# Tuning a minibinder against a grass phosphotransfer protein

The target is a histidine-containing phosphotransfer protein from the grass family, Poaceae: MPKCIIYIRYLSEDNWILHNGYLDEQFNQLEELQDDSSPNFVEEVVALFFKDSSRLLTNIEQALEKYPQDFYRLDSLVHQFKGSGSSIGALRMKNECSMFKAHCNDRNLEGCRRSLQKMKREHATLKQKLETYFHLLRQVGPPERAVNSWK

The starting binder has 63 residues: PPPTPEERRRMREAARLRERIRAQYREYFDLPGRGDMAEAADFVLAQILETLAELQAVLALLQ

Computed backbone of the complex, before any changes:
Amino acid sequence: MPKCIIYIRYLSEDNWILHNGYLDEQFNQLEELQDDSSPNFVEEVVALFFKDSSRLLTNIEQALEKYPQDFYRLDSLVHQFKGSGSSIGALRMKNECSMFKAHCNDRNLEGCRRSLQKMKREHATLKQKLETYFHLLRQVGPPERAVNSWK
Amino acid sequence: PPPTPEERRRMREAARLRERIRAQYREYFDLPGRGDMAEAADFVLAQILETLAELQAVLALLQ
């Protein structure tokens, strides 16, 4: 695939993710901290996030099954999961966590169940989008070299 | 042109801060997935955000 087409797809995927609210400005701040001396910094932080966020999501699901009336425990687990998402700018996921916590405050078990399913969907979707984004980024190579390649 | 001694010093500090951030993220995700960890998670998250801000300040001095 020609490098200029890959570069255009890279820019389009980045704009799509941000424009559709999957990420917020926290992710842009994270990207600004990456430089040539640490070219994989963002991908490494995101990889750490997904490695352990799947574990937390499983814990939340198990707690909802085993202790469905323990809204304090559910809120605390989701709070931890929400905090991790906020650290990388996972906006849609964060918003679903906030809905879950609101249902905890209302003691609305069925609302919590619906919010959990949405949290799972947003988490999986973000993972797929970021994997695509980093895959395209690796194909483009250094921004200076990629720009010169398609001019 | 090659970096000045001052620029090299700041580049080393940036590298140290990046390693600290990686360790802090690991610390966050090593917290037990129990229903009583909200306060500990908030504390480690605050540490991550503080270190990110410190790194941003160092990088701003490199231009």
């Amino acid at each position: 695939m020609p490098k200029c087409i890959i570069y255009i797809r890279y820019l389009s995927e980045d704009n799509w993710i941000l424009h559709n609210g999957y990420l917020d400005e926290q992710f842009n701040q994270l990207e600004e901290l990456q430089d040539d001396s640490s070219p994989n910094f963002v991908e490494e932080v995101v990889a750490l996030f997904f490695k352990d966020s799947s574990r937390l999501l499983t814990n939340i699901e198990q707690a909802l099954e085993k202790y469905p009336q323990d809204f304090y425990r559910l809120d605390s687990l989701v709070h931890q999961f929400k905090g991790s998402g906020s650290s990388i700018g996972a906006l849609r996921m964060k918003n679903e966590c906030s809905m879950f916590k609101a249902h905890c405050n209302d003691r609305n078990l069925e609302g919590c169940r619906r919010s959990l399913q949405k949290m799972k969907r947003e988490h999986a979707t973000l993972k797929q989008k970021l994997e695509t984004y980093f895959h395209l980024l690796r194909q483009v190579g250094p921004p200076e070299r990629a720009v010169n390649s398609w001019k | 042109p090659p970096p000045t001694p001052e620029e090299r010093r700041r580049m080393r500090e940036a590298a140290r801060l990046r390693e600290r951030i990686r360790a802090q993220y690991r610390e966050y995700f090593d917290l037990p997935g129990r229903g009583d960890m909200a306060e500990a998670a908030d504390f480690v998250l605050a540490q991550i955000l503080e270190t990110l801000a410190e790194l941003q300040a160092v990088l701003a001095l490199l231009q």

Two binder helices face a mostly helical site. There the target offers hydrophobic side chains (L30, L33, F41, V45, L48, F49), a stretch of small residues (G83, S84, S87) and polar groups such as Q26, D35, D52 and R55. All structures and outcomes here come from computational prediction, not from measurement. Each variant is built on the current lead, the best design so far, and compared with it.

## L52->Q

Binder L52, on the second helix, rests against target L33. What happens when polar glutamine takes its place?

The substitution is predicted to improve binding greatly, and this variant becomes the current lead. Q52 still meets target L33 and adds a hydrogen bond to target Q26. Its amide probably suits this partly polar spot, though contacts elsewhere also change.

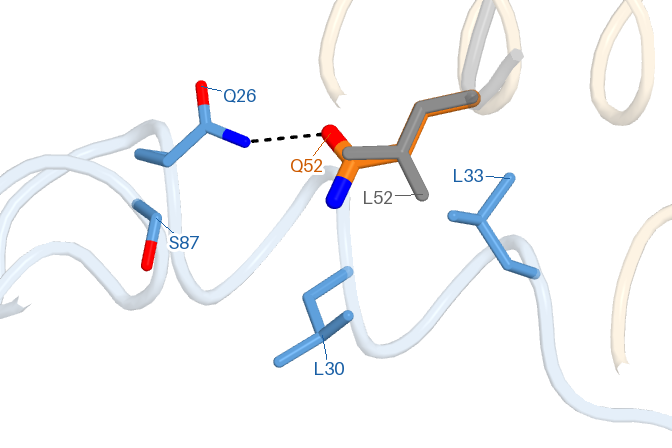
L52->Q with the old side chain in gray, the new one in orange, and target Q26, L30, L33 and S87 in blue. Each close-up shows one of several predicted models, with close polar atoms joined by dashes; the text follows the consensus of the predictions, so the two can differ.

## L49->V

Binder L49 only grazes target Q26. Does shortening it to valine matter?

Predicted binding is impaired, so leucine stays. V49 makes no lasting contact with the target, and binder Y25 loses a hydrogen bond to target S87. Valine's lower helix propensity may contribute.

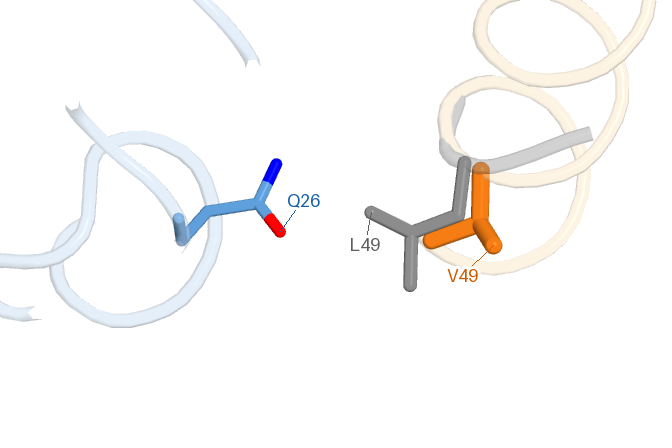
L49->V beside target Q26.

## Y25->F

On the first helix, binder Y25 touches target V45 and S87, hydrogen bonding to the serine's backbone and side chain. What does removing its hydroxyl do?

It is predicted to impair binding severely. The variant cannot be placed reliably on the target, which suggests that the hydroxyl's bonds help to position the binder.

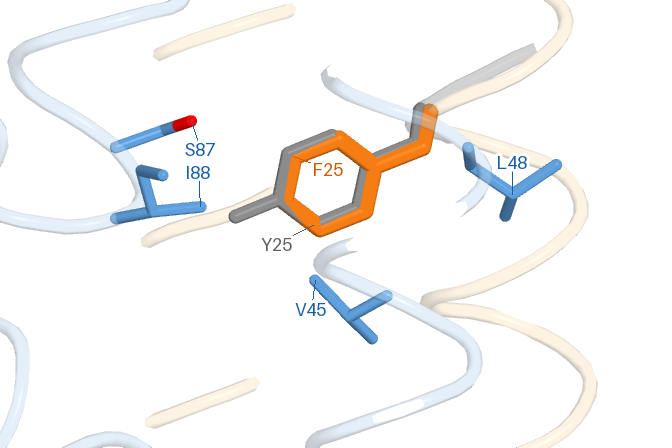
Y25->F with target V45, L48, S87 and I88.

## I21->A + L59->Y

Binder I21, on the first helix, contacts target F41, while L59, on the second, contacts target L33. What comes of shrinking one and enlarging the other?

Together they are predicted to improve binding, and both are carried forward. The binder shifts: A21 meets target L33, Y59 brushes target E32, and binder R22 now bonds to target D35 and the backbone of L33. The smaller alanine may permit this seating, but neither substitution can be credited alone.

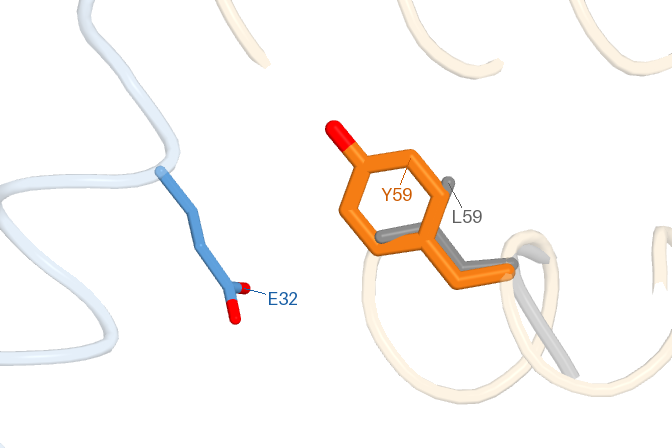
L59->Y near target E32, with the old binder laid onto the new pose.

## F29->Y

Binder F29, on the first helix, lies against target L48, F49 and D52. How does a hydroxyl on this ring fare?

Predicted binding is essentially unchanged, and the lead keeps F29. Tyrosine retains those contacts and adds hydrogen bonds to target S84 and S87, which perhaps only repay the cost of taking the hydroxyl out of water.

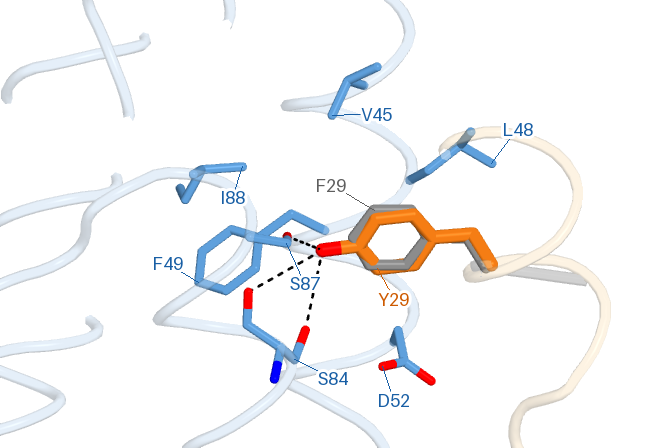
F29->Y among target L48, F49, D52, S84 and S87.

## Y28->F

Binder Y28 covers target S84 and S87 and hydrogen bonds to the backbone of G83 and S84. How much does this hydroxyl count?

Its removal leaves predicted binding about level, and Y28 stays. F28 still covers both serines, so the ring seems to supply most of this position's value.

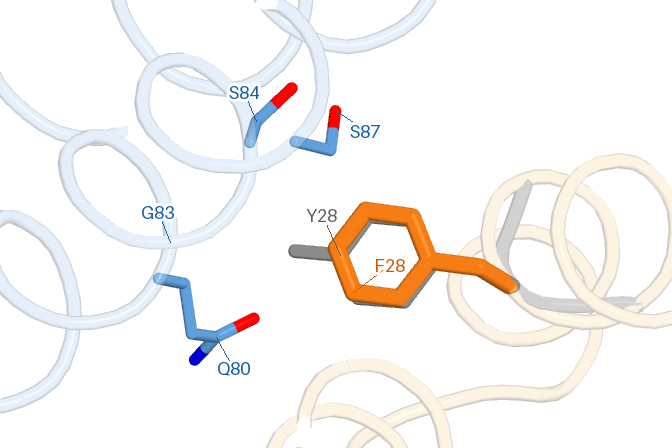
Y28->F with target Q80, G83, S84 and S87.

## D42->E

Binder D42, on the second helix, hydrogen bonds to target H79. What does a longer acid change?

It makes no appreciable difference to predicted binding and is not kept. E42 bonds to the same histidine, so the extra length is apparently easy to accommodate.

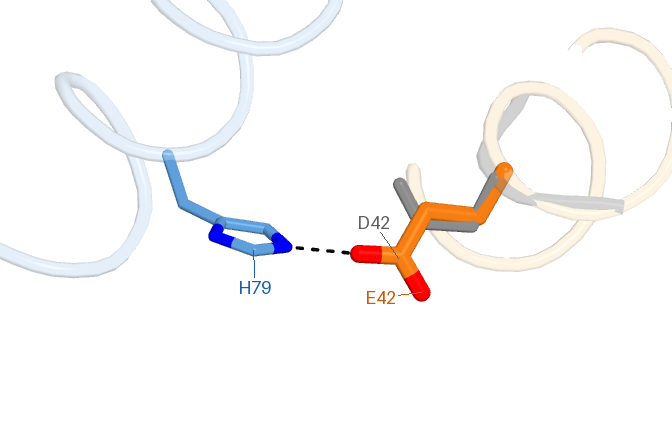
D42->E beside target H79.

## R22->L + D42->Y

Binder R22 forms a salt bridge with target D35, bonds to the backbone of L33 and touches S38 and F41. Binder D42 bonds to target H79. What if both lose their charge?

The pair is predicted to impair binding sharply, and no dependable arrangement of the complex emerges. Lost polar bonds are a plausible cause, but this variant cannot divide the blame.

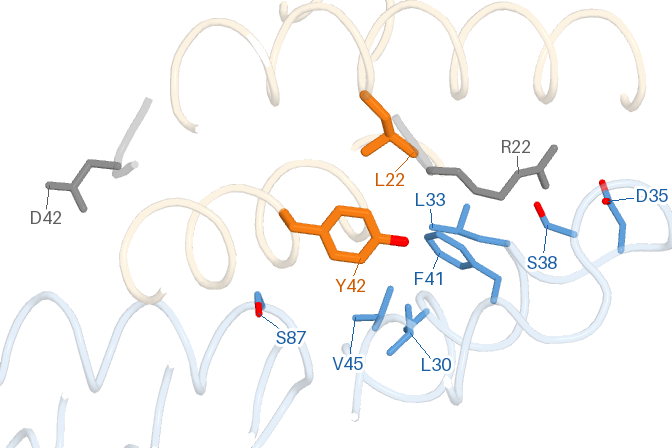
R22->L + D42->Y laid onto the earlier design's pose, with target residues including L33, D35, S38 and F41.

## Y25->L + P32->W

Binder Y25 now sits among target L30, L33, F41, V45 and S87, bonding to Q26 and the S87 backbone. Binder P32, late in the first helix, touches target R55. How do leucine and tryptophan serve in these places?

Modelled binding is heavily impaired, and the binder's placement becomes uncertain. Losing the tyrosine could be enough, given Y25->F, although the bulky tryptophan may also interfere.

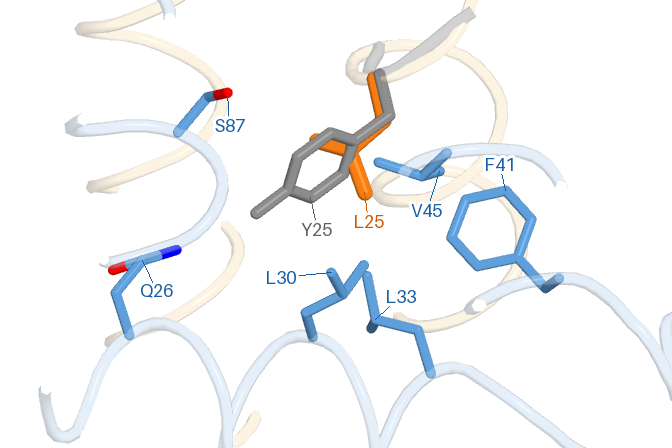
Y25->L laid onto the earlier design's pose, with target Q26, L30, L33, F41, V45 and S87.

## F29->I

Can isoleucine, also hydrophobic, stand in for binder F29 against target L48, F49 and D52?

This substitution is predicted to impair binding drastically, leaving no trustworthy pose to inspect. Since tyrosine is tolerated, the likely need is for the reach and flat face of an aromatic ring.

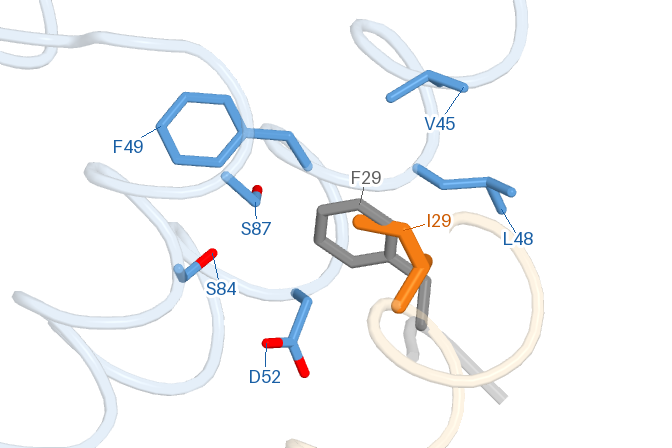
F29->I with target V45, L48, F49 and D52.

## R22->L

What happens when only binder R22 changes, putting leucine where arginine engages target L33, D35, S38 and F41?

Predicted binding is again greatly impaired. L22 keeps only the contact with target F41, and a new salt bridge from binder R34 to target D52 comes with a like charge nearby, target R55. R22->L is thus damaging by itself, probably because leucine cannot make arginine's polar bonds.

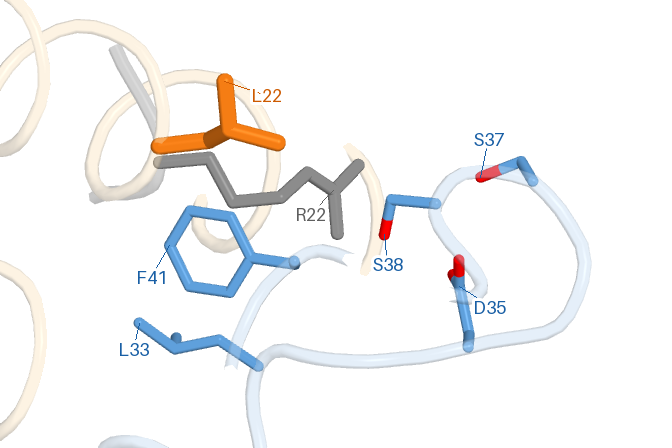
R22->L beside target L33, D35, S37, S38 and F41.

## R18->H + A21->I

Binder R18 pairs with target D35, and both it and binder A21 touch target L33. What follows from a histidine at 18 and the return of isoleucine at 21?

The combination is predicted to impair binding by a wide margin. The binder shifts, with both new residues meeting target F41 and H18 also reaching target S38 and the L33 backbone. Binder R22 trades target D35 for E44. This resembles the starting arrangement, and leaving D35 may be the cost, though either substitution could be responsible.

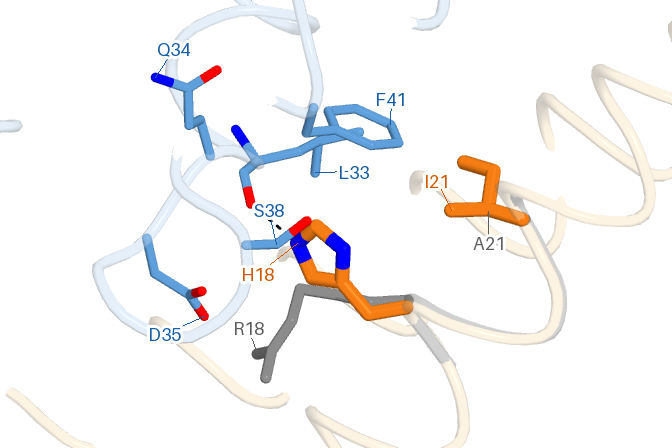
R18->H + A21->I near target L33, D35, S38 and F41, with the old binder laid onto the new pose.

## R22->K

How does lysine compare with binder R22, which bonds to target D35 and the L33 backbone?

The two come out about even in predicted binding, so arginine remains. K22 keeps the salt bridge and hydrogen bonds to target S37 and S38. Set beside the leucine result, this points to a need for a long, positively charged side chain.

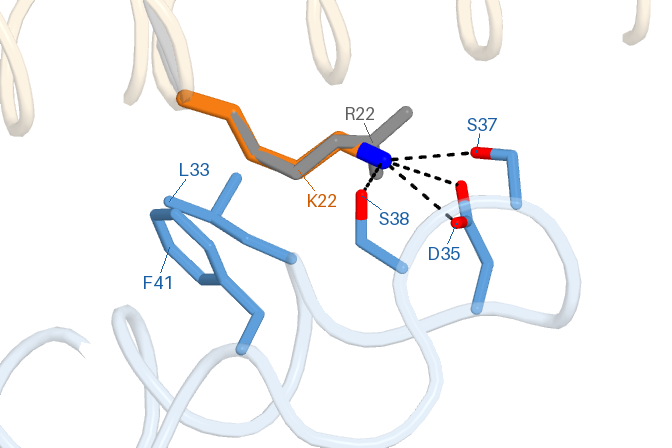
R22->K with target L33, D35, S37, S38 and F41.

## F29->L

Leucine branches farther from the backbone than isoleucine does. How does it fare in place of binder F29, next to target L48, F49 and D52?

It too is predicted to impair binding severely. L29 touches target V45, L48 and F49 but no longer D52. Hydrophobicity alone appears insufficient, since only the aromatic residues hold up here.

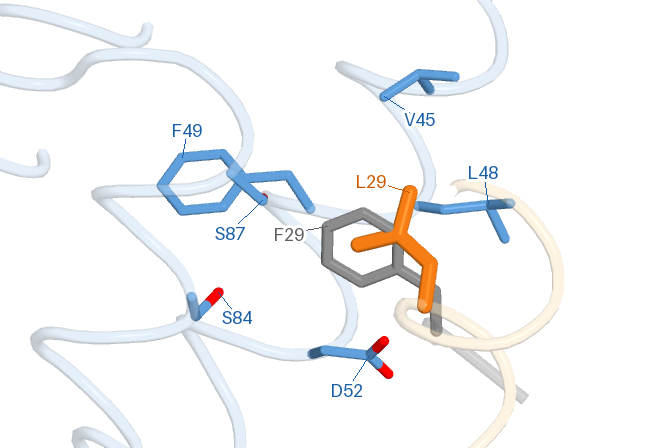
F29->L among target V45, L48, F49 and D52.

## Y28->S

Serine offers a hydroxyl without a ring. What does it do in place of binder Y28, over target G83, S84 and S87?

Computed binding is strongly impaired, and the variant finds no convincing position. With phenylalanine tolerated, the inference is that a broad ring is needed to cover these small target residues.

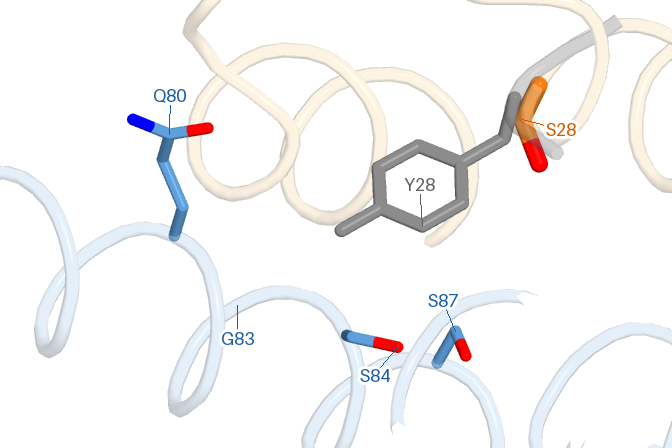
Y28->S beside target Q80, G83, S84 and S87.

## L55->Y

Binder L55, on the second helix, makes glancing contact with target L33. Does a larger tyrosine make a difference?

Predicted binding holds steady, and the lead is unchanged. Y55 merely skims target E32, so this position probably lies too near the rim to contribute much.

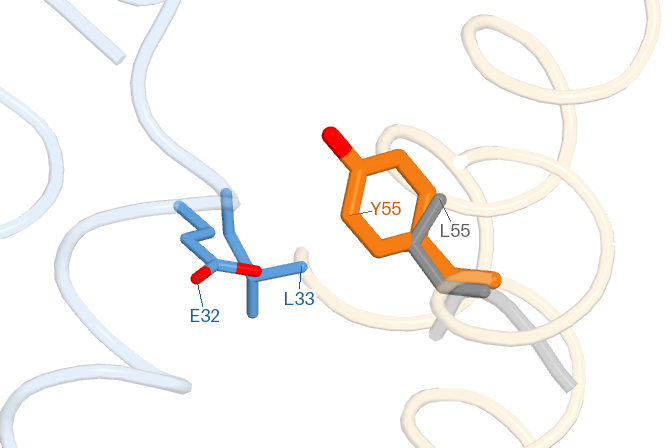
L55->Y near target E32 and L33.

## L45->F + Q52->R

Binder L45 sits against target G83 and S87, while binder Q52 bonds to target Q26 and touches Q29. What if both grow?

The pair is predicted to impair binding. R52 keeps glutamine's contacts, but F45 loses target G83, and binder Y25 loses its hold on target Q26 and S87. Added bulk at either position may displace that tyrosine.

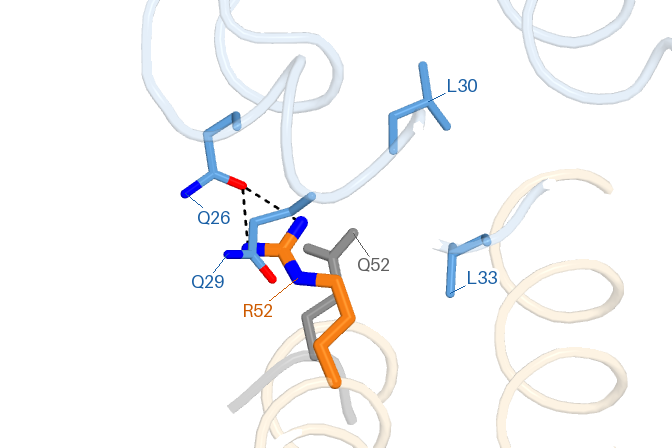
Q52->R with target Q26, Q29, L30 and L33.

## P32->L

Binder P32 leans on target R55. What does leucine do at this end of the first helix?

It is predicted to improve binding, and the variant becomes the current lead. L32 reaches target D52, L56 and Q80, while its backbone hydrogen bonds to target R55. Leucine probably fills space that proline leaves open, and it may suit the helix better.

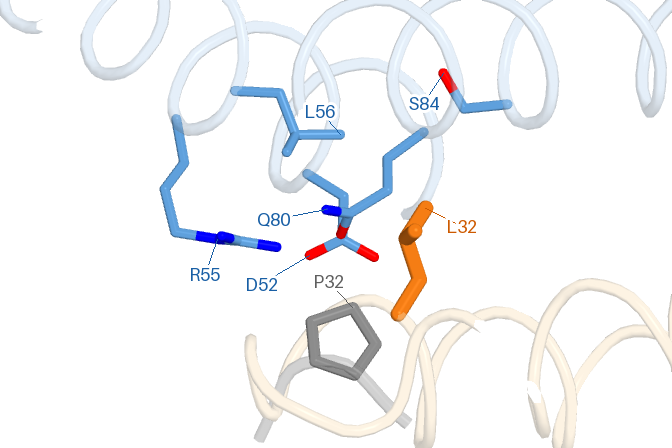
P32->L among target D52, R55, L56, Q80 and S84.

## The design with L52->Q + I21->A + L59->Y + P32->L

This last lead is the best overall, with predicted binding far better than at the start: PPPTPEERRRMREAARLRERARAQYREYFDLLGRGDMAEAADFVLAQILETQAELQAVYALLQ

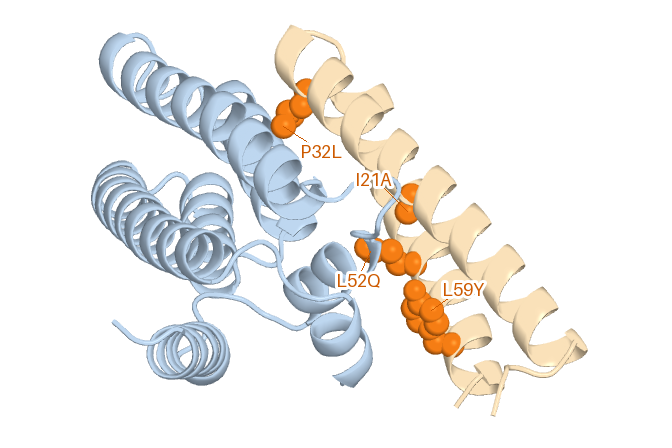
The whole final complex, with the target in pale blue, the binder in pale orange and side chains that differ from the start as orange spheres.

## What this target wants from a binder

The predictions favor an aromatic core on the binder's first helix. That means tyrosine at 25, with its hydroxyl reaching target Q26 and S87, and either phenylalanine or tyrosine at 28 and 29, over the target's S84 and L48 regions respectively. They also favor arginine or lysine at binder position 22, facing target D35, and leucine over proline at 32.

On the second helix, glutamine at 52 is preferred to leucine beside target Q26. Binder A21 and Y59 are favored as a pair, while glutamate at 42 and tyrosine at 55 are neutral.

The predictions argue against trading the binder's core rings for aliphatic or small side chains, removing the hydroxyl at 25 or the charge at 22, and shortening L49 to valine. They also disfavor combinations that pull binder R22 or Y25 away from their polar partners on the target.